Swapping antibody residues against a Halomonas protein

The target was an opioid growth factor receptor-related protein from Halomonas, possibly just one domain of it. Its site was mostly helical, with a short loop, and mixed polar, charged and hydrophobic side chains.

Target sequence: AFANDESLRMNHRHSLDVMLAFFGLMREEHHVQALPTLNMREHIWLKRGGHNHLRISRIIRSLHLCHQPALATAFQQAVIEIGTQQGVVSEQSVGYWRAVRLTAWHEARQ

Starting antibody Fv, heavy and light variable domains: VH: QVQLVQSGSELKKPGASVKVSCKASGYTFTKYLIHWVRQAPGQGLEWMGWIKTKSSIPTYADDFKGRFVFSLDTSVSTAYLQISSLKAEDTAVYYCARFDIFDWIIDYWGQGTLVTVSS VL: DIVMTQSPLSLPVTPGEPASISCKSSQSLLDDYSGENYLAWYLQKPGQSPQLLIYWNSNRFSGVPDRFSGSGSGTDFTLKISRVEAEDVGVYYCKQLKDSRAFGQGTKLEIK

Every structure and change in binding described here was predicted, and none was measured. Numbering runs sequentially along each chain. Antibody residues are marked heavy or light, and all others belong to the target.

In the starting model, heavy CDRs H1 and H2 gathered around Gln85, H3 lay along the stretch from Gln76 to Val94, and the light chain met Arg98 through Val100. Each mutant carried two swaps and was compared with the parent, the best design up to that point.

1. Heavy D103E with light S58T left computed binding about level, and the parent stayed. Both swaps were conservative: the longer acid only grazed the target's Arg98, as aspartate had, and light position 58 made no lasting contact either way.

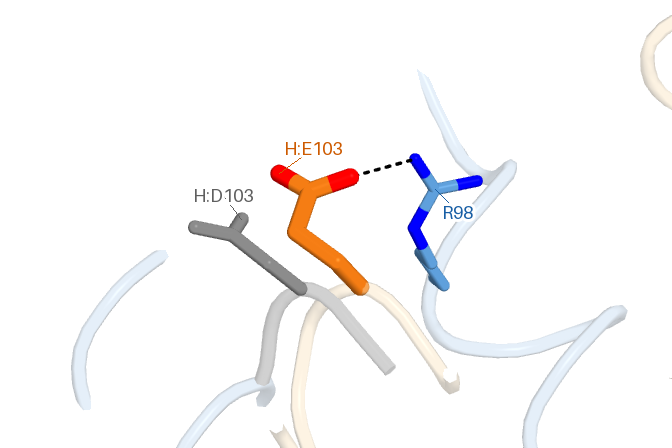
Heavy D103E beside target Arg98, with the old side chain gray, the new one orange and target residues blue. These views use one predicted model apiece and draw its polar contacts as dashes; the text follows the consensus of the predictions, so the two can differ.

2. Light Y38D and K98I scored below the parent. Light Tyr38 had brushed Gly95 and Ala99, and light Lys98 had brushed Glu91. The mutant could not be placed reliably, but adding an acid and removing a base near Glu91 may have been electrostatically unfavorable.

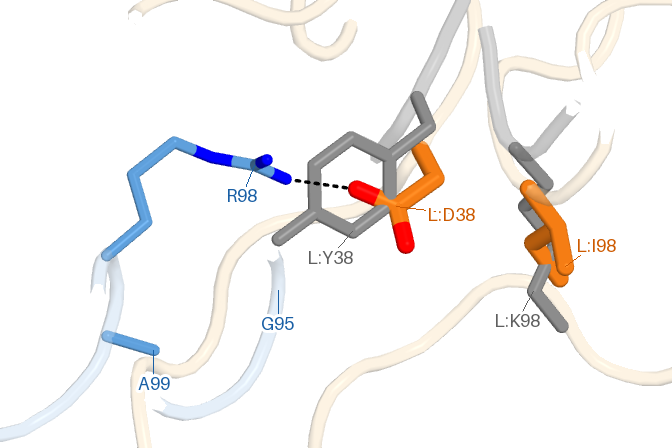
Light Y38D and K98I with target Gly95, Arg98 and Ala99.

3. With heavy K31N and F102Y, computed binding went down. Heavy Lys31 had sat at the fringe of Glu81 and Gln85, while heavy Phe102 rested on Gln76, Gln77 and Ile80. No dependable model emerged, so the lost charge and the added hydroxyl both remained suspects.

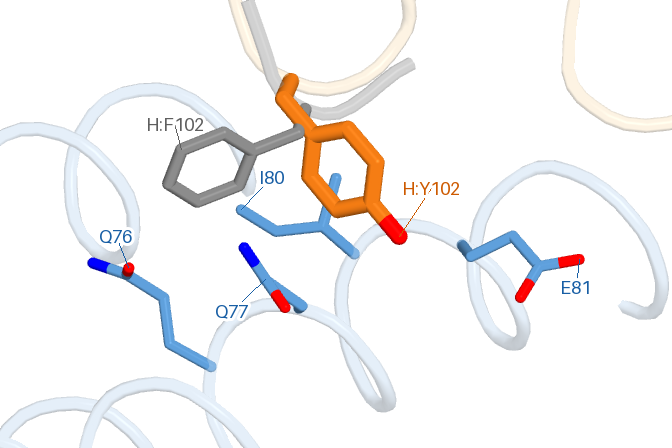
Heavy F102Y with target Gln76, Gln77, Ile80 and Glu81.

4. Heavy Y32T plus light D99Y was predicted to bind much as the parent did, and was not kept. Heavy position 32 went from skimming Gln85 to a backbone hydrogen bond with it, to no evident benefit. Light Tyr99 stayed peripheral, near Gln92 as well as Glu91.

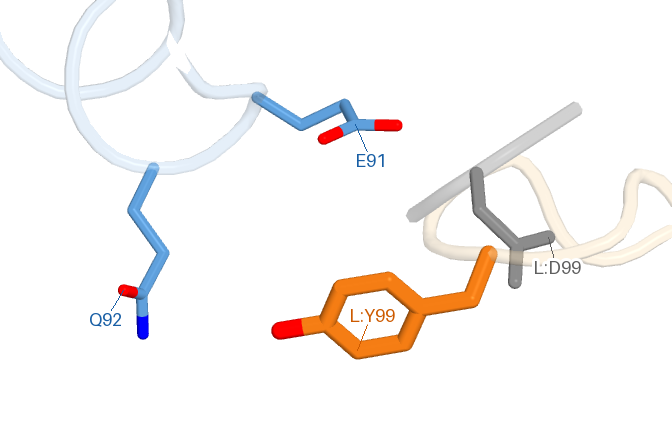
Light D99Y with target Glu91 and Gln92, the old binder overlaid on the new pose.

5. Heavy I101M and light K98R scored above the parent and replaced it. Heavy Met101 kept isoleucine's contacts with Glu81, Thr84 and Gln85 but not Ile80, and light Arg98, like lysine, hardly reached Glu91. Elsewhere, light Ser100 gained a hydrogen bond to Glu91, light Glu36 reached Leu102, and light Ser34 traded Ala99 for Leu102. A flexible, unbranched methionine may have let the interface resettle, though either swap could have been responsible.

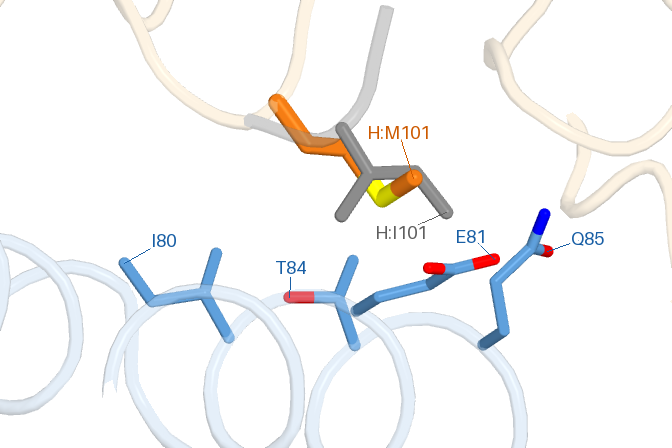
Heavy I101M with target Ile80, Glu81, Thr84 and Gln85.

6. Computed binding went up with heavy S55T and W104L, making this the parent. Heavy Thr55 lacked serine's hydrogen bond to the Gln85 backbone, and heavy Leu104 held Glu91 and Val94 while giving up tryptophan's contact with Thr84. Heavy Leu33 now reached Thr84 and heavy Met101 reached Ile80, suggesting that less bulk let neighbors close in. An unfavorable approach of light Asp99 to Glu91 also disappeared, as did two more hydrogen bonds.

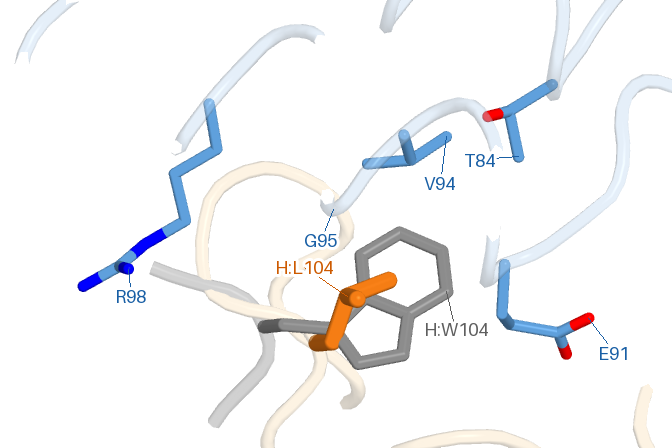
Heavy W104L with target Thr84, Glu91, Val94, Gly95 and Arg98.

7. Heavy F102W with light S34D was predicted to bind far worse, and was dropped. Heavy Phe102 had lain against Gln77, Ile80 and Glu81, and light Ser34 against Ala99. The mutant's placement was uncertain, but an oversized ring or a charge beside a nonpolar alanine could each have been costly.

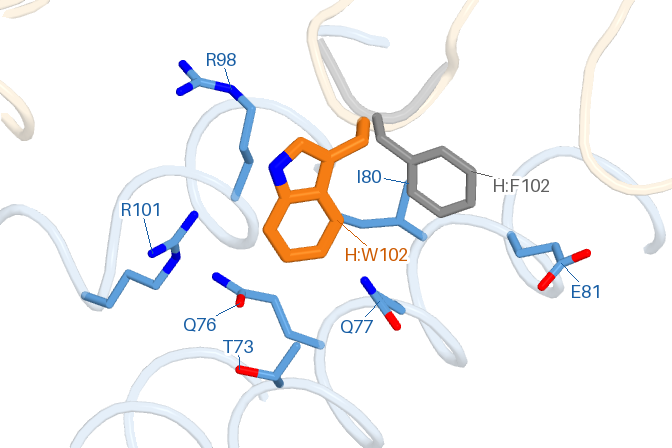
Heavy F102W with target Thr73, Gln76, Gln77, Ile80, Glu81, Arg98 and Arg101.

8. Light Y38V and R98G were expected to hurt. Valine lost the contact that light Tyr38 had made with Gly95, probably for lack of reach. Glycine replaced arginine's glancing contacts with a backbone hydrogen bond to Glu91, but light Ser100 lost its own bond there, and contacts with Thr84 and Ala99 went too.

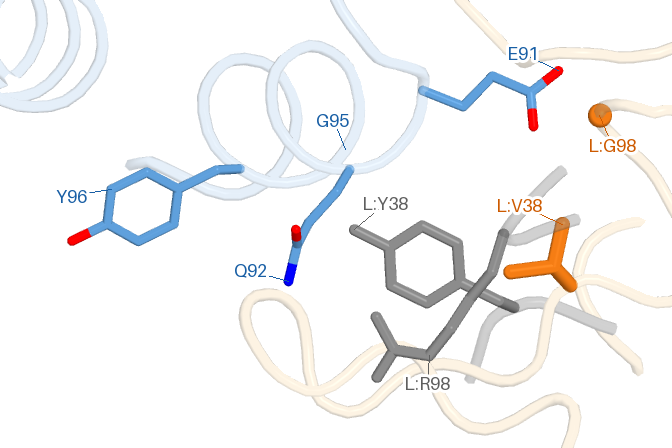
Light Y38V and R98G with target Glu91, Gln92, Gly95 and Tyr96.

9. The mutant with heavy T30V and F102I scored below the parent. The hydrogen bond from heavy position 30 to Gln85 survived, since it used the backbone. Heavy Ile102 covered Gln77 and Ile80 but missed Glu81, while heavy Leu33 slipped off Thr84 and heavy Met101 off Ile80. A branched side chain seemed a poor substitute for the flat ring.

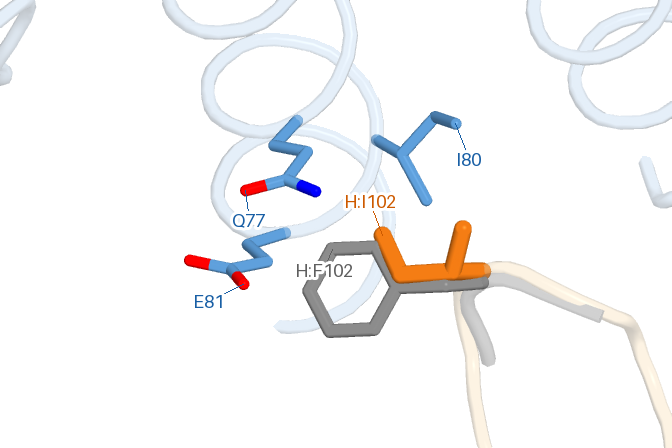
Heavy F102I with target Gln77, Ile80 and Glu81.

10. Heavy K52D and M101T sent computed binding sharply down. Heavy Lys52 had leaned on Gln85 and hydrogen-bonded to the Gly87 backbone, and heavy Met101 had spanned Ile80, Glu81, Thr84 and Gln85. No trustworthy pose resulted, but aspartate cannot donate that bond, and threonine was probably too short for that span.

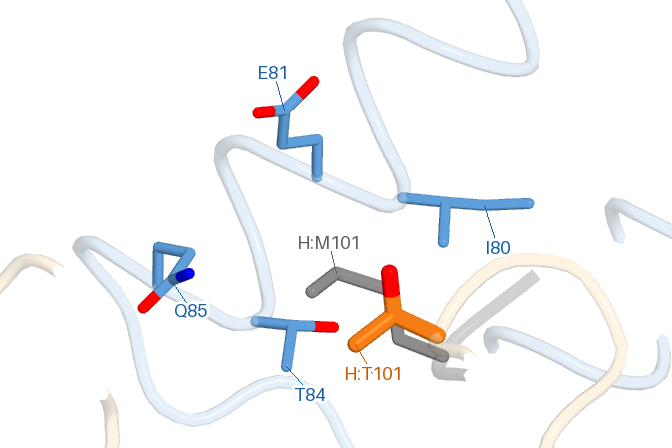
Heavy M101T with target Ile80, Glu81, Thr84 and Gln85, the mutant overlaid on the earlier design's pose.

11. Light D32E with R98F was predicted to bind worse. Light position 32 stayed clear of the target, and light Phe98 settled against Gln92, which arginine had only skirted. The contacts did not explain the decline, though losing a positive charge near Glu91 might.

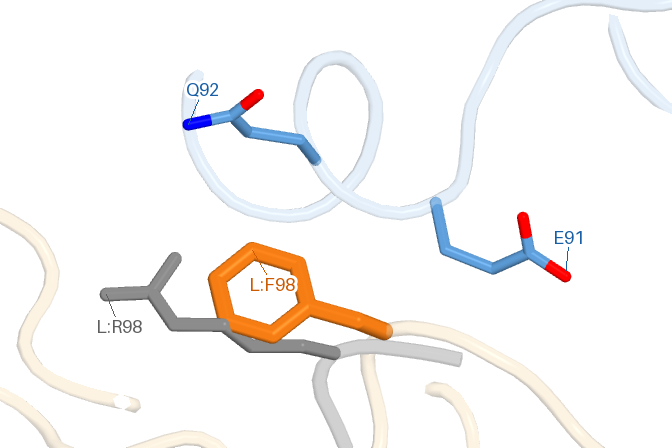
Light R98F with target Glu91 and Gln92.

12. Light E36D and D99R scored about even with the parent, which was retained. The shorter acid preserved the salt bridge to the target's Arg98. Light position 99 exchanged a faint contact with Glu91 for an approach to Arg48, so reversing its charge merely gave it another like-charged neighbor.

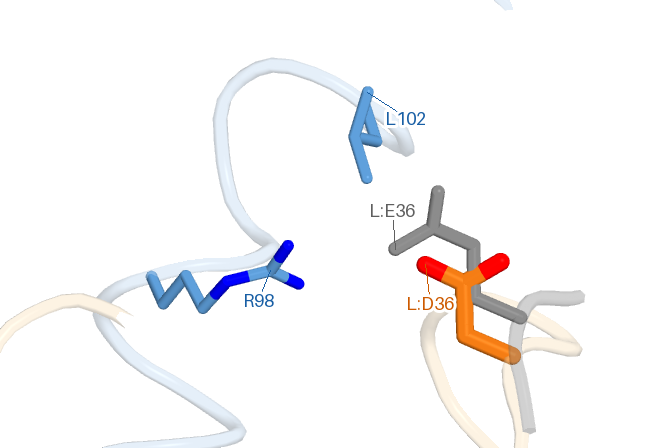
Light E36D with target Arg98 and Leu102.

13. Heavy L104F and light G35S lowered computed binding. Light position 35 remained out of contact, while heavy Phe104 added Gly95 to leucine's Glu91 and Val94. However, heavy Asp103 lost its salt bridge to the target's Arg98, and light Ser34 and Tyr38 left Ala99 and Gly95. The ring may have crowded its neighbors, consistent with leucine's earlier showing against tryptophan.

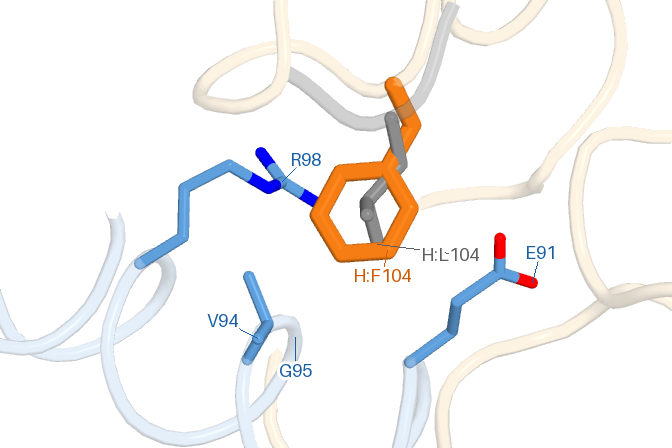
Heavy L104F with target Glu91, Val94, Gly95 and Arg98.

14. Heavy D100N with light Y38K was expected to help, and became the parent. Heavy position 100 had no lasting contact in either form, and light Lys38 only brushed Gln92 where tyrosine had covered Gly95. Light Tyr33 gained Tyr96, but contacts with Glu81 and Ala99 were lost, including a salt bridge from heavy Lys31. Contacts explained little here; the more positive net charge may have suited a site bearing Glu81 and Glu91.

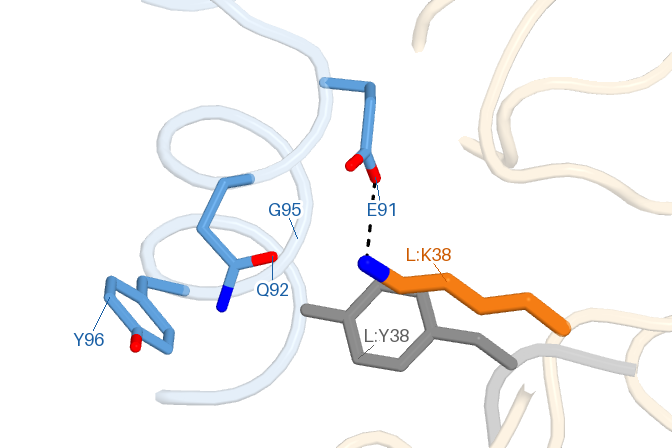
Light Y38K with target Glu91, Gln92, Gly95 and Tyr96.

15. Heavy M101I and light R98L scored below the parent. Restoring isoleucine traded Gln85 for Glu81, and heavy Leu33 and Thr55 came away from Gln85 and Gln86. Light Leu98 stayed as marginal to Glu91 as arginine had been. Looser packing around Gln85 or the missing charge could have been the cause.

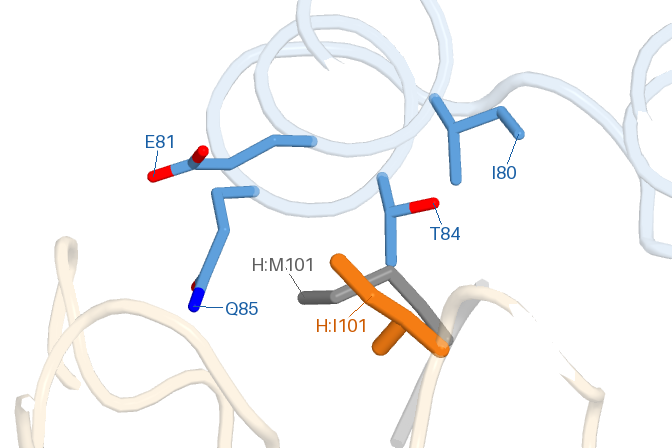
Heavy M101I with target Ile80, Glu81, Thr84 and Gln85.

16. Computed binding fell steeply with heavy F102V and light S34D, and the parent stood. The model was too uncertain to read, but valine was unlikely to cover Gln77, Ile80 and Glu81 as the ring had. Light Ser34 had only grazed Ala99, yet both mutants with aspartate there did very badly, each alongside a change to heavy Phe102.

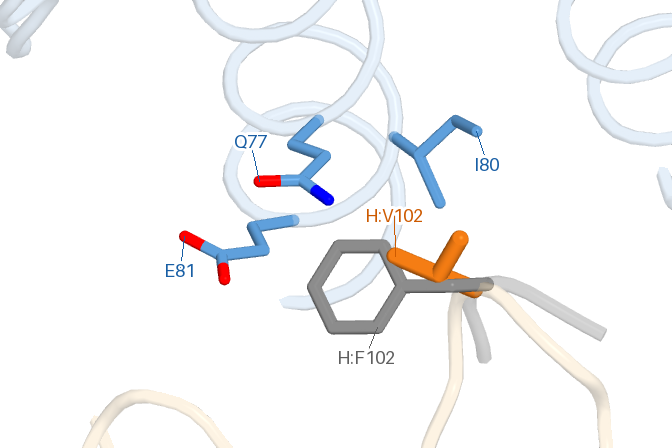
Heavy F102V with target Gln77, Ile80 and Glu81.

17. Heavy W50F with light K38F was predicted to bind better, and was kept. Heavy position 50 stayed off the target. Light Phe38 lay against Gln92, which lysine had scarcely met, and light Arg98 gained a hydrogen bond to the same residue, although heavy Thr55 lost its contacts with Gln85 and Gln86. The ring may have steadied Gln92 for that bond, but an indirect effect of the heavy swap remained possible.

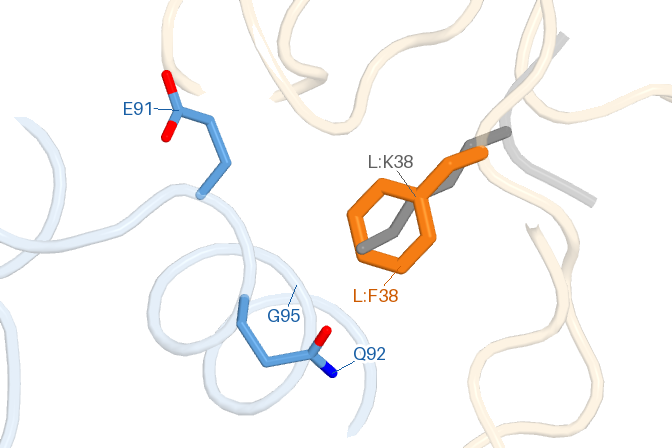
Light K38F with target Glu91, Gln92 and Gly95.

That last mutant was the best overall, with a confidently modelled interface and computed binding far above the start. It carried heavy W50F, S55T, D100N, I101M and W104L, and light Y38F and K98R.

Final sequence: VH: QVQLVQSGSELKKPGASVKVSCKASGYTFTKYLIHWVRQAPGQGLEWMGFIKTKTSIPTYADDFKGRFVFSLDTSVSTAYLQISSLKAEDTAVYYCARFNMFDLIIDYWGQGTLVTVSS VL: DIVMTQSPLSLPVTPGEPASISCKSSQSLLDDYSGENFLAWYLQKPGQSPQLLIYWNSNRFSGVPDRFSGSGSGTDFTLKISRVEAEDVGVYYCKQLRDSRAFGQGTKLEIK

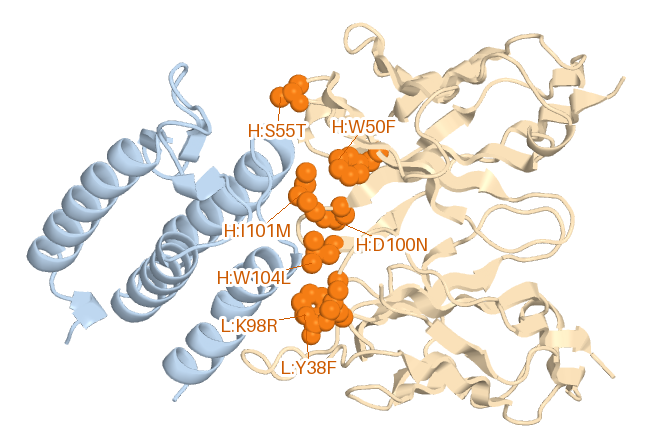
The final complex, with the target pale blue, the binder pale orange and side chains that differ from the start as orange spheres.

Because swaps came in pairs, each preference is an inference. The predictions favored enclosing Gln85, with hydrogen bonds from the heavy Thr30 backbone, Thr53 and Lys54, and packing from heavy Leu33 and Lys52. Heavy Lys54 also paired with Glu81. Along H3, they favored a flexible methionine at heavy 101 over Ile80, Thr84 and Gln85, phenylalanine at heavy 102 over Gln77, Ile80 and Glu81, and leucine at heavy 104 over Glu91 and Val94. The target's Arg98 took acids at heavy 103 and light 36, plus packing from light Trp56. Gln92 was best served by light Phe38, Arg98 and Asp31, with light Asp31 and Tyr33 meeting Tyr96.

The predictions disfavored mutants that replaced heavy Phe102, put an aromatic ring at heavy 104 or a beta-branched residue at heavy 101, removed the positive charge at light 98, or placed aspartate at heavy 52, light 34 or light 38.